The starting design is a nanobody set against a largely helical face of its target, a polymerase beta nucleotidyltransferase domain-containing protein from Candidatus Shapirobacteria.

Target sequence: MKKIYKNIALKYASILNKNGINVDALYLFGSRIKGTNDKYSDLDTCIVSKSFGEDRVKNSADLYFYTKNASPLIEPHPFSLTDFKDKSNDFAQEIQKTGVRII

Starting nanobody: QVQLQESGGGLVQAGGSLRLSCAASRSLSSRSIMNWYRQPPGMQRELVATITDDDRTMYADSVKGRFTISRDRARNTVYLQMNSLKPEDTGVYYCNAIEFYRSPPGRSKYWGQGTQVTVSS

Backbone model:
């Protein structure tokens, strides 16, 4: 994994924490992590937070708003603690299996 | 799958007002976000305002108190009311929609073609 992706992720987490979104875990995943990306690919970023309730749209809106201060590459994916731990959640399981945990 | 059409742009004097509209070709899912972005001349596209499917709103600091985002669900249309316009508000304004899926988690993004706003001094 390229060092620049880790630096972008850490900057994003810092911004989120300062703005009331506790970052309990951060995973990078997707094509940039698998090495199948092109120069236009997003940096898929999973944010696990106890601050996230069941309203996934609100969670997404909050995450998208703060990307402007970190990197236009970031494609955020919010998960509550409950949703991320749910073994029937295929997306959460894939992220844990194939992603790189930064935080 | 969703086409977005912006309208309402134009030339206006500083201190004036404009109302932008963004009409969607169909109703968006209950799990959607509508955004207004702008691209000033020679600069990066920047987020201006966002509205969630349950009408919560967020604004960039540069437009708070002057701009209001709103929605008409019957017309599948989102509005940006722009008051007290300044020359620095000049740019192309883009409508953006994000539909979210729960199972499996994912999303689709749609962009309009943009509408020019020019604020003269």

Residues are numbered sequentially along each chain, not by an antibody scheme. All structures and binding effects here are computed, not measured.

The binder's CDR1 rests on target V57 and A61, while framework L47 and CDR2's M58 cover target F65. CDR2 also pairs its R56 with target D55, but parks its own acidic D53 and D54 nearby. In CDR3, I98 and F100 lie against target Y64, and R107 and K109 form salt bridges with target E75.

## Mutant 1: R31E, M58K

The R31E/M58K variant has far higher predicted affinity than the start and becomes the working design. Binder E31 touches target V57, as the arginine did. Binder K58 keeps methionine's contact with target F65 and adds a salt bridge to target D62. Lysine suits this spot, with a greasy stem for the ring and a charged tip for the acid, though either mutation could be responsible.

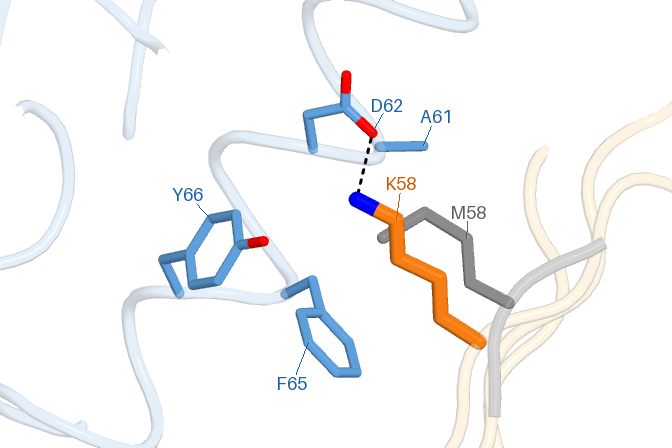
M58K beside target D62 and F65, with the old side chain in gray, the new one in orange and target residues in blue. The close-ups each come from a single predicted structure, whose polar contacts are dashed; only those that persist from model to model count as bonds in the text.

## Mutant 2: F100L

Carrying F100L, the binder is predicted to bind better, and the mutation is kept. In the previous design, F100 lies against target S60; leucine reaches target R56 and V57 as well. Target R56 also gains a salt bridge from binder E31 and a hydrogen bond from the backbone of binder Y101. The smaller, branched side chain may let CDR3 settle more snugly.

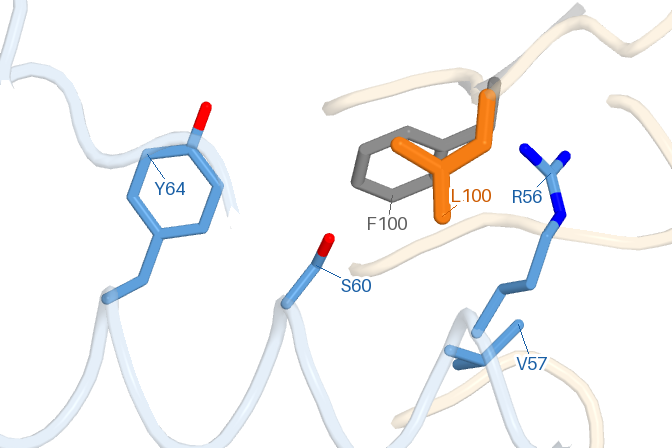
F100L with target R56, V57, S60 and Y64.

## Mutant 3: I98D

With I98D, the modelled complex seems much more loosely bound, so I98 stays. Aspartate still touches target Y64 and even adds a hydrogen bond to it. But a charge tucked against an aromatic ring must shed water, and that cost probably outweighs the new bond.

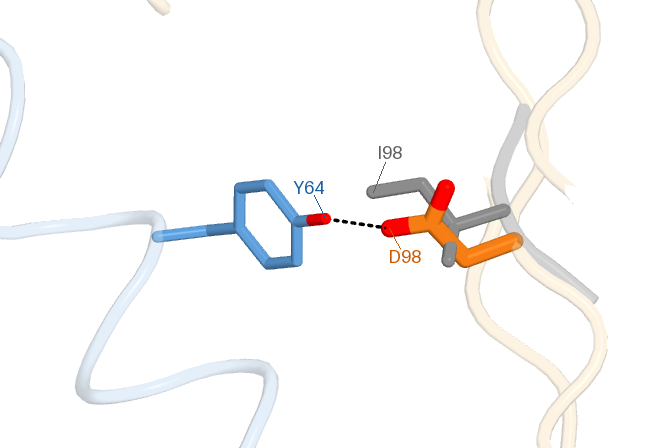
I98D next to target Y64.

## Mutant 4: E31Q, K58L

With E31Q and K58L, the binder is expected to rank far below the working design. Binder Q31 still meets target V57, and binder L58 still meets target F65, but the salt bridges to target R56 and D62 are gone. CDR3 also loses contacts with target R56. Packing alone seems a poor substitute for these charges, although their separate shares are unknown.

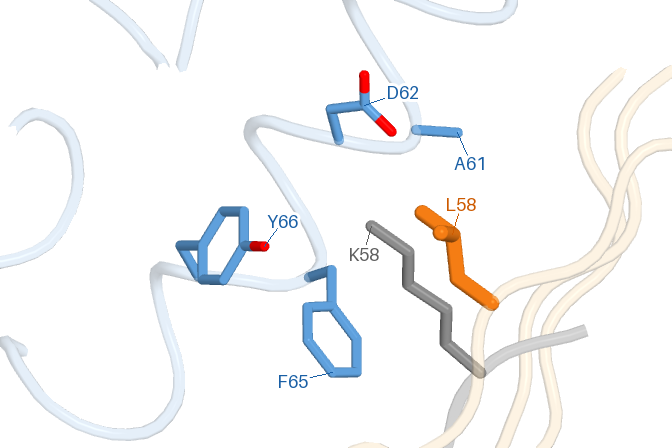
Binder K58L with target A61, D62, F65 and Y66.

## Mutant 5: D53S, D54T, R56S, S108D

The D53S/D54T/R56S/S108D variant has higher predicted affinity and becomes the working design. Binder D54 had no steady contact, whereas T54 hydrogen-bonds to target D55 and packs against it and V57. Binder S56 gives up arginine's salt bridge to D55 and rests on target K58. Binder position 53 still only grazes target V57, and position 108 has no lasting partner.

Elsewhere, binder I33 reaches target Y64 and binder P105 meets target F91, while binder L100 and Y101 let go of target R56. Small neutral residues plausibly suit the mixed charges facing CDR2, but no single mutation can take the credit.

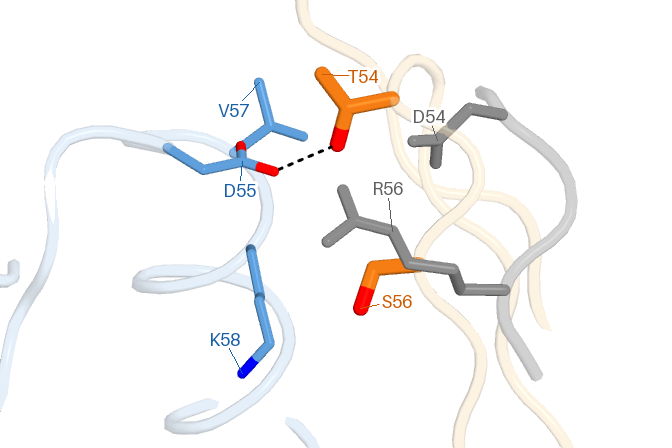
Binder R56S and D54T facing target D55, V57 and K58.

## Mutant 6: R107K

Carrying R107K, the binder is predicted to bind worse than the working design, which keeps its arginine. Lysine preserves the salt bridge to target E75 and the hydrogen bond to the backbone of target P76. It adds contacts with target Y64 but leaves target H77. Arginine's broad, flat tip may fit this strand in a way that charge alone cannot match.

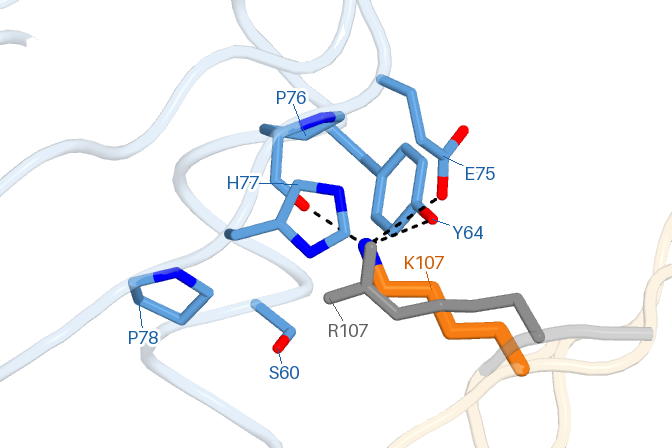
R107K among target Y64, E75, P76 and H77.

## Mutant 7: T54H, K58F, R107M, K109M

With T54H, K58F, R107M and K109M, the complex seems far more loosely bound in the prediction, and the mutant is dropped. It has no reliable pose, so its contacts cannot be read. The replaced residues supplied a hydrogen bond to target D55 and the salt bridges to target D62 and E75, and losing them together is a likely cause.

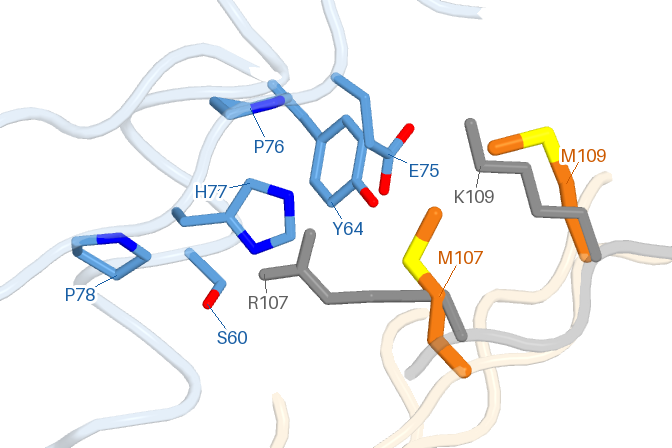
R107M and K109M laid onto the earlier design's pose, near target Y64, E75 and H77.

## Mutant 8: E31I

With E31I, the binder is expected to rank below the working design, so E31 stays. Isoleucine might seem a natural partner for target V57, yet it makes no steady contact where glutamate did. Binder S32 moves onto that valine and binder L100 comes off it, suggesting that the loops shift around the new residue.

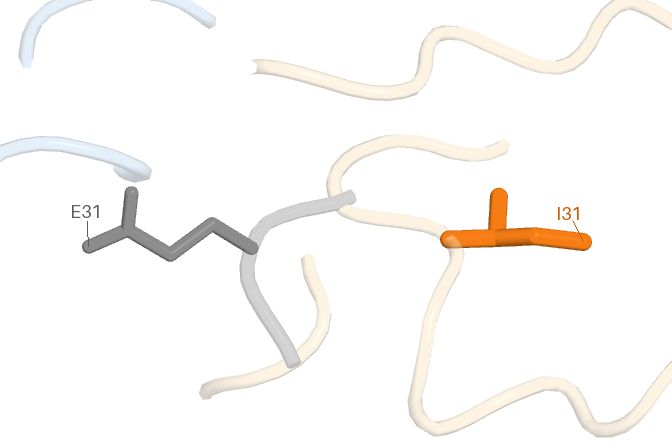
E31I, with the old binder laid onto the new pose and no target residue close enough to draw.

## Mutant 9: E31S, I98L

The E31S/I98L variant has lower predicted affinity than the working design and is set aside. Serine only brushes target V57, while leucine keeps the contact with target Y64. Binder I33, L100 and R102 each lose a contact, although binder R107 gains a salt bridge to target D42. Either the shorter residue at 31 or the different branching at 98 could loosen the fit.

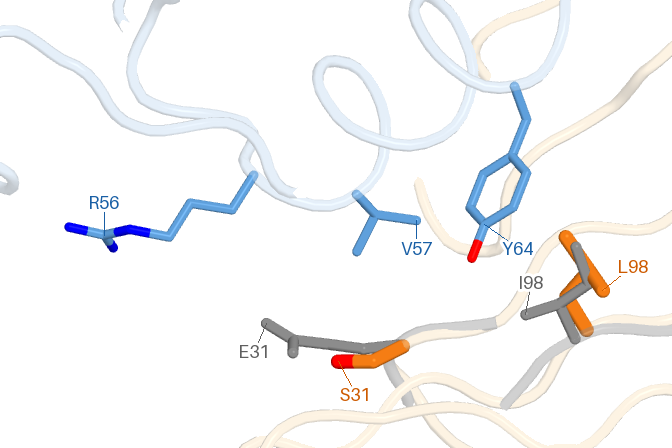
E31S and I98L with target R56, V57 and Y64.

## Mutant 10: T54S, R107K

Carrying T54S and R107K, the binder is predicted to bind worse, and neither is kept. Serine retains the hydrogen bond to target D55 but, lacking threonine's methyl group, stops packing against D55 and V57. Lysine again trades target H77 for Y64. Since R107K is unfavorable alone, the cost of T54S is uncertain.

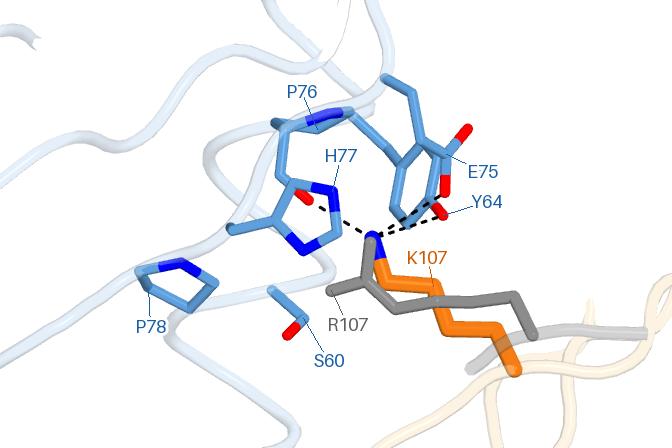
R107K beside target Y64, E75, P76 and H77.

## Mutant 11: I33H, I98T, R107K, K109R

With I33H, I98T, R107K and K109R, the modelled complex seems much more loosely bound than the working design. Histidine adds a hydrogen bond to target S60, but threonine at 98 loses target Y64. Binder K107 leaves target H77, and binder R109 lacks lysine's salt bridge to target E75. Binder T54 also releases target D55. These scattered losses probably add up.

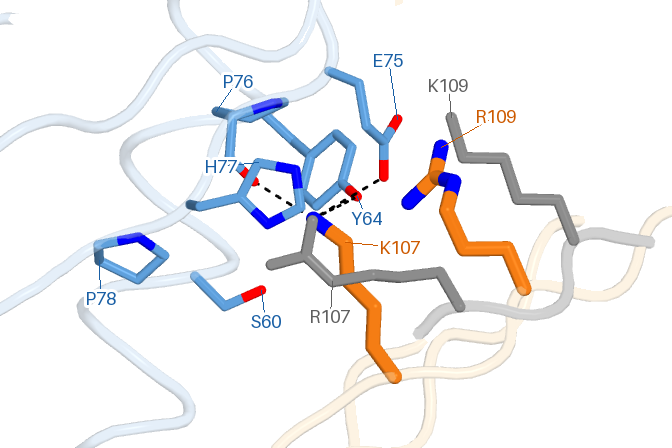
R107K and K109R near target Y64, E75 and H77.

## Mutant 12: S30T, I33Y, K58D, L100A

With S30T, I33Y, K58D and L100A, the binder is expected to rank far below the working design. No dependable pose emerges, leaving only chemistry as a guide. Aspartate at binder 58 would face the like charge of target D62, alanine would offer target V57 less than leucine does, and tyrosine adds bulk against the helix. Binder S30 had scarcely any contact to lose.

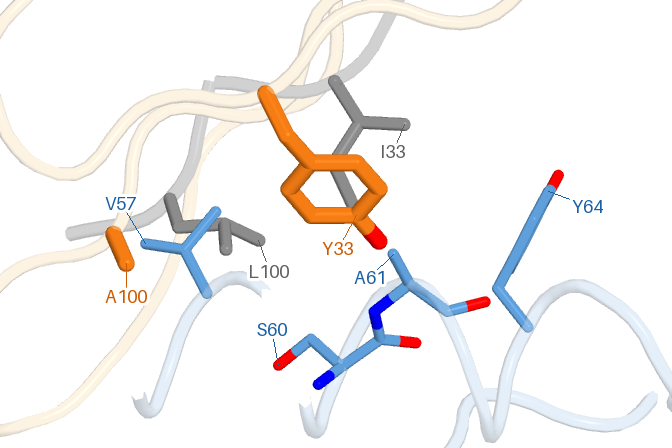
I33Y and L100A with target V57, S60, A61 and Y64.

## Mutant 13: I33Y, R102M

The I33Y/R102M variant has far lower predicted affinity and is discarded. Locally, both mutations look reasonable. Tyrosine keeps isoleucine's contacts with target S60, A61 and Y64 and adds a hydrogen bond to S60. Methionine still lies on target R56, without the charge repulsion. However, binder T54, R107 and K109 each lose some packing. The larger ring may nudge the binder out of position, but the contacts do not clearly explain so large a drop.

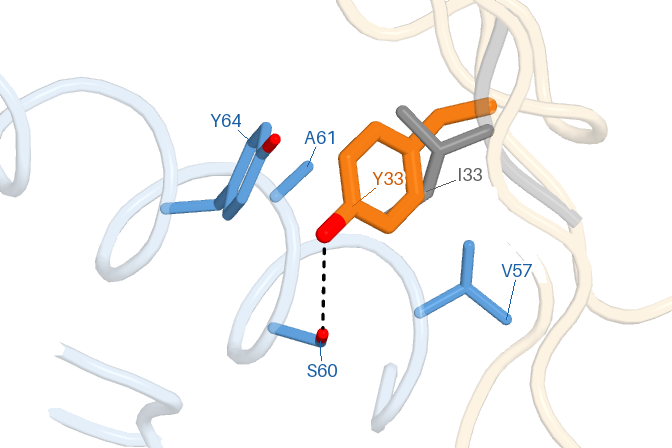
I33Y against target V57, S60, A61 and Y64.

## Mutant 14: S32Y, T52D, K58L, Y59W

Carrying S32Y, T52D, K58L and Y59W, the binder is predicted to bind much worse, and the working design stands. The new aromatics stay at the fringe, hardly reaching target V57 and F65. Binder D52 puts a charge against V57, and binder L58 touches target D62 and F65 but cannot form a salt bridge. Binder T54 and S56 lose target D55 and K58, suggesting that CDR2 is unsettled.

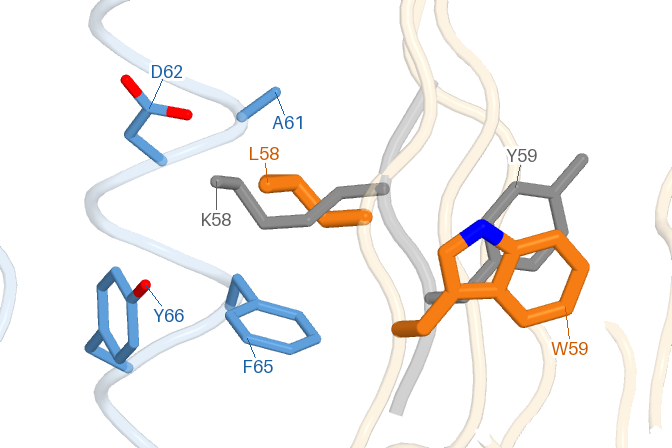
Binder K58L and Y59W near target D62 and F65.

## Mutant 15: E31K, R107K

With E31K and R107K, the modelled complex seems far more loosely bound than the working design. Binder K31 still touches target V57, and binder K107 again leaves target H77. Binder L100 and R102 lose target V57 and R56. The drop exceeds that of R107K alone, which points to the charge reversal at 31, perhaps because target R56 is also positive.

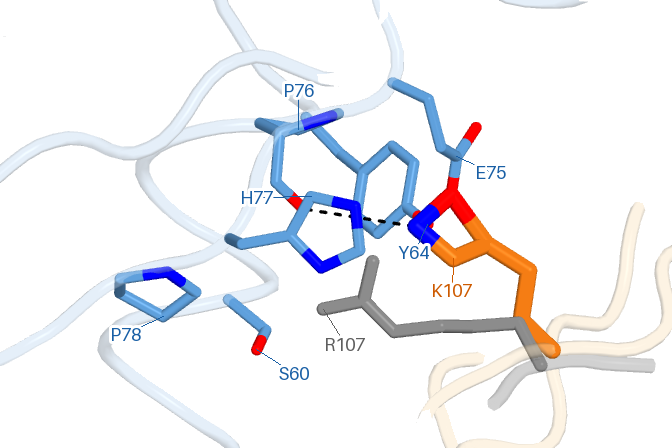
R107K with target Y64, E75, P76 and H77.

## Mutant 16: S53D, K58Q, R102N, R107K

With S53D, K58Q, R102N and R107K, the binder is expected to rank far below the working design. Binder N102 gains a hydrogen bond to target R56, but Q58 reduces the salt bridge with target D62 to a hydrogen bond, and K107 again misses target H77. Binder D53 presses on target V57, while neighboring T54 loses target D55. The weaker charge pairing and the returning acid may both contribute.

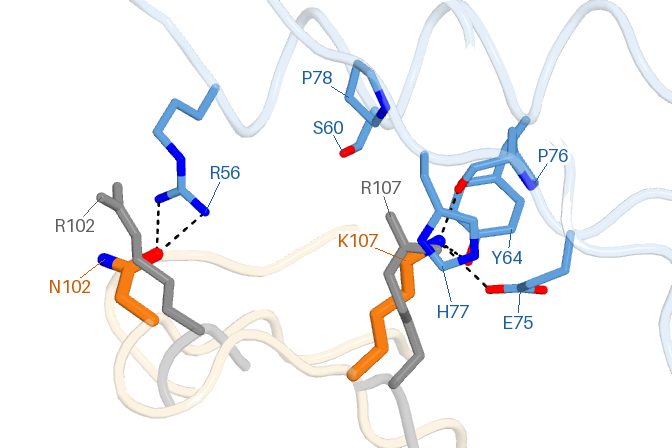
R107K and R102N with target R56, Y64, E75 and H77.

## What this target wants

The best design is mutant 5, which carries R31E, D53S, D54T, R56S, M58K, F100L and S108D. It has a confidently modelled interface and is predicted to bind far better than the start.

Final sequence: QVQLQESGGGLVQAGGSLRLSCAASRSLSSESIMNWYRQPPGMQRELVATITSTDSTKYADSVKGRFTISRDRARNTVYLQMNSLKPEDTGVYYCNAIELYRSPPGRDKYWGQGTQVTVSS

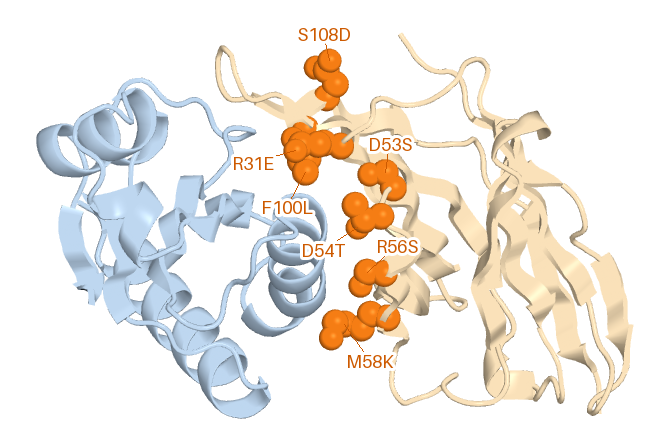
The whole final complex, with the target in pale blue, the binder in pale orange and side chains that differ from the start as orange spheres.

The predictions favor compact hydrophobic residues along the target helix: binder I33 on S60, A61 and Y64, binder I98 on Y64, and binder L100 on V57. Around them, they favor positive charges for the target's acids. Binder K58 bridges to D62 while covering F65 alongside framework L47, and binder R107 and K109 share E75, with arginine preferred at 107. Near target D55, R56 and V57, they favor glutamate at binder 31 and small neutral residues in CDR2, including T54.

The clearest things to avoid, each tested alone, are aspartate at binder 98, isoleucine at 31, lysine at 107 and a return to phenylalanine at 100. Mutants with several changes also argue against a positive charge at 31, a large ring at 33 and losing the lysine at 58. Across these predictions, an extra hydrogen bond seldom makes up for disturbed packing or a lost salt bridge.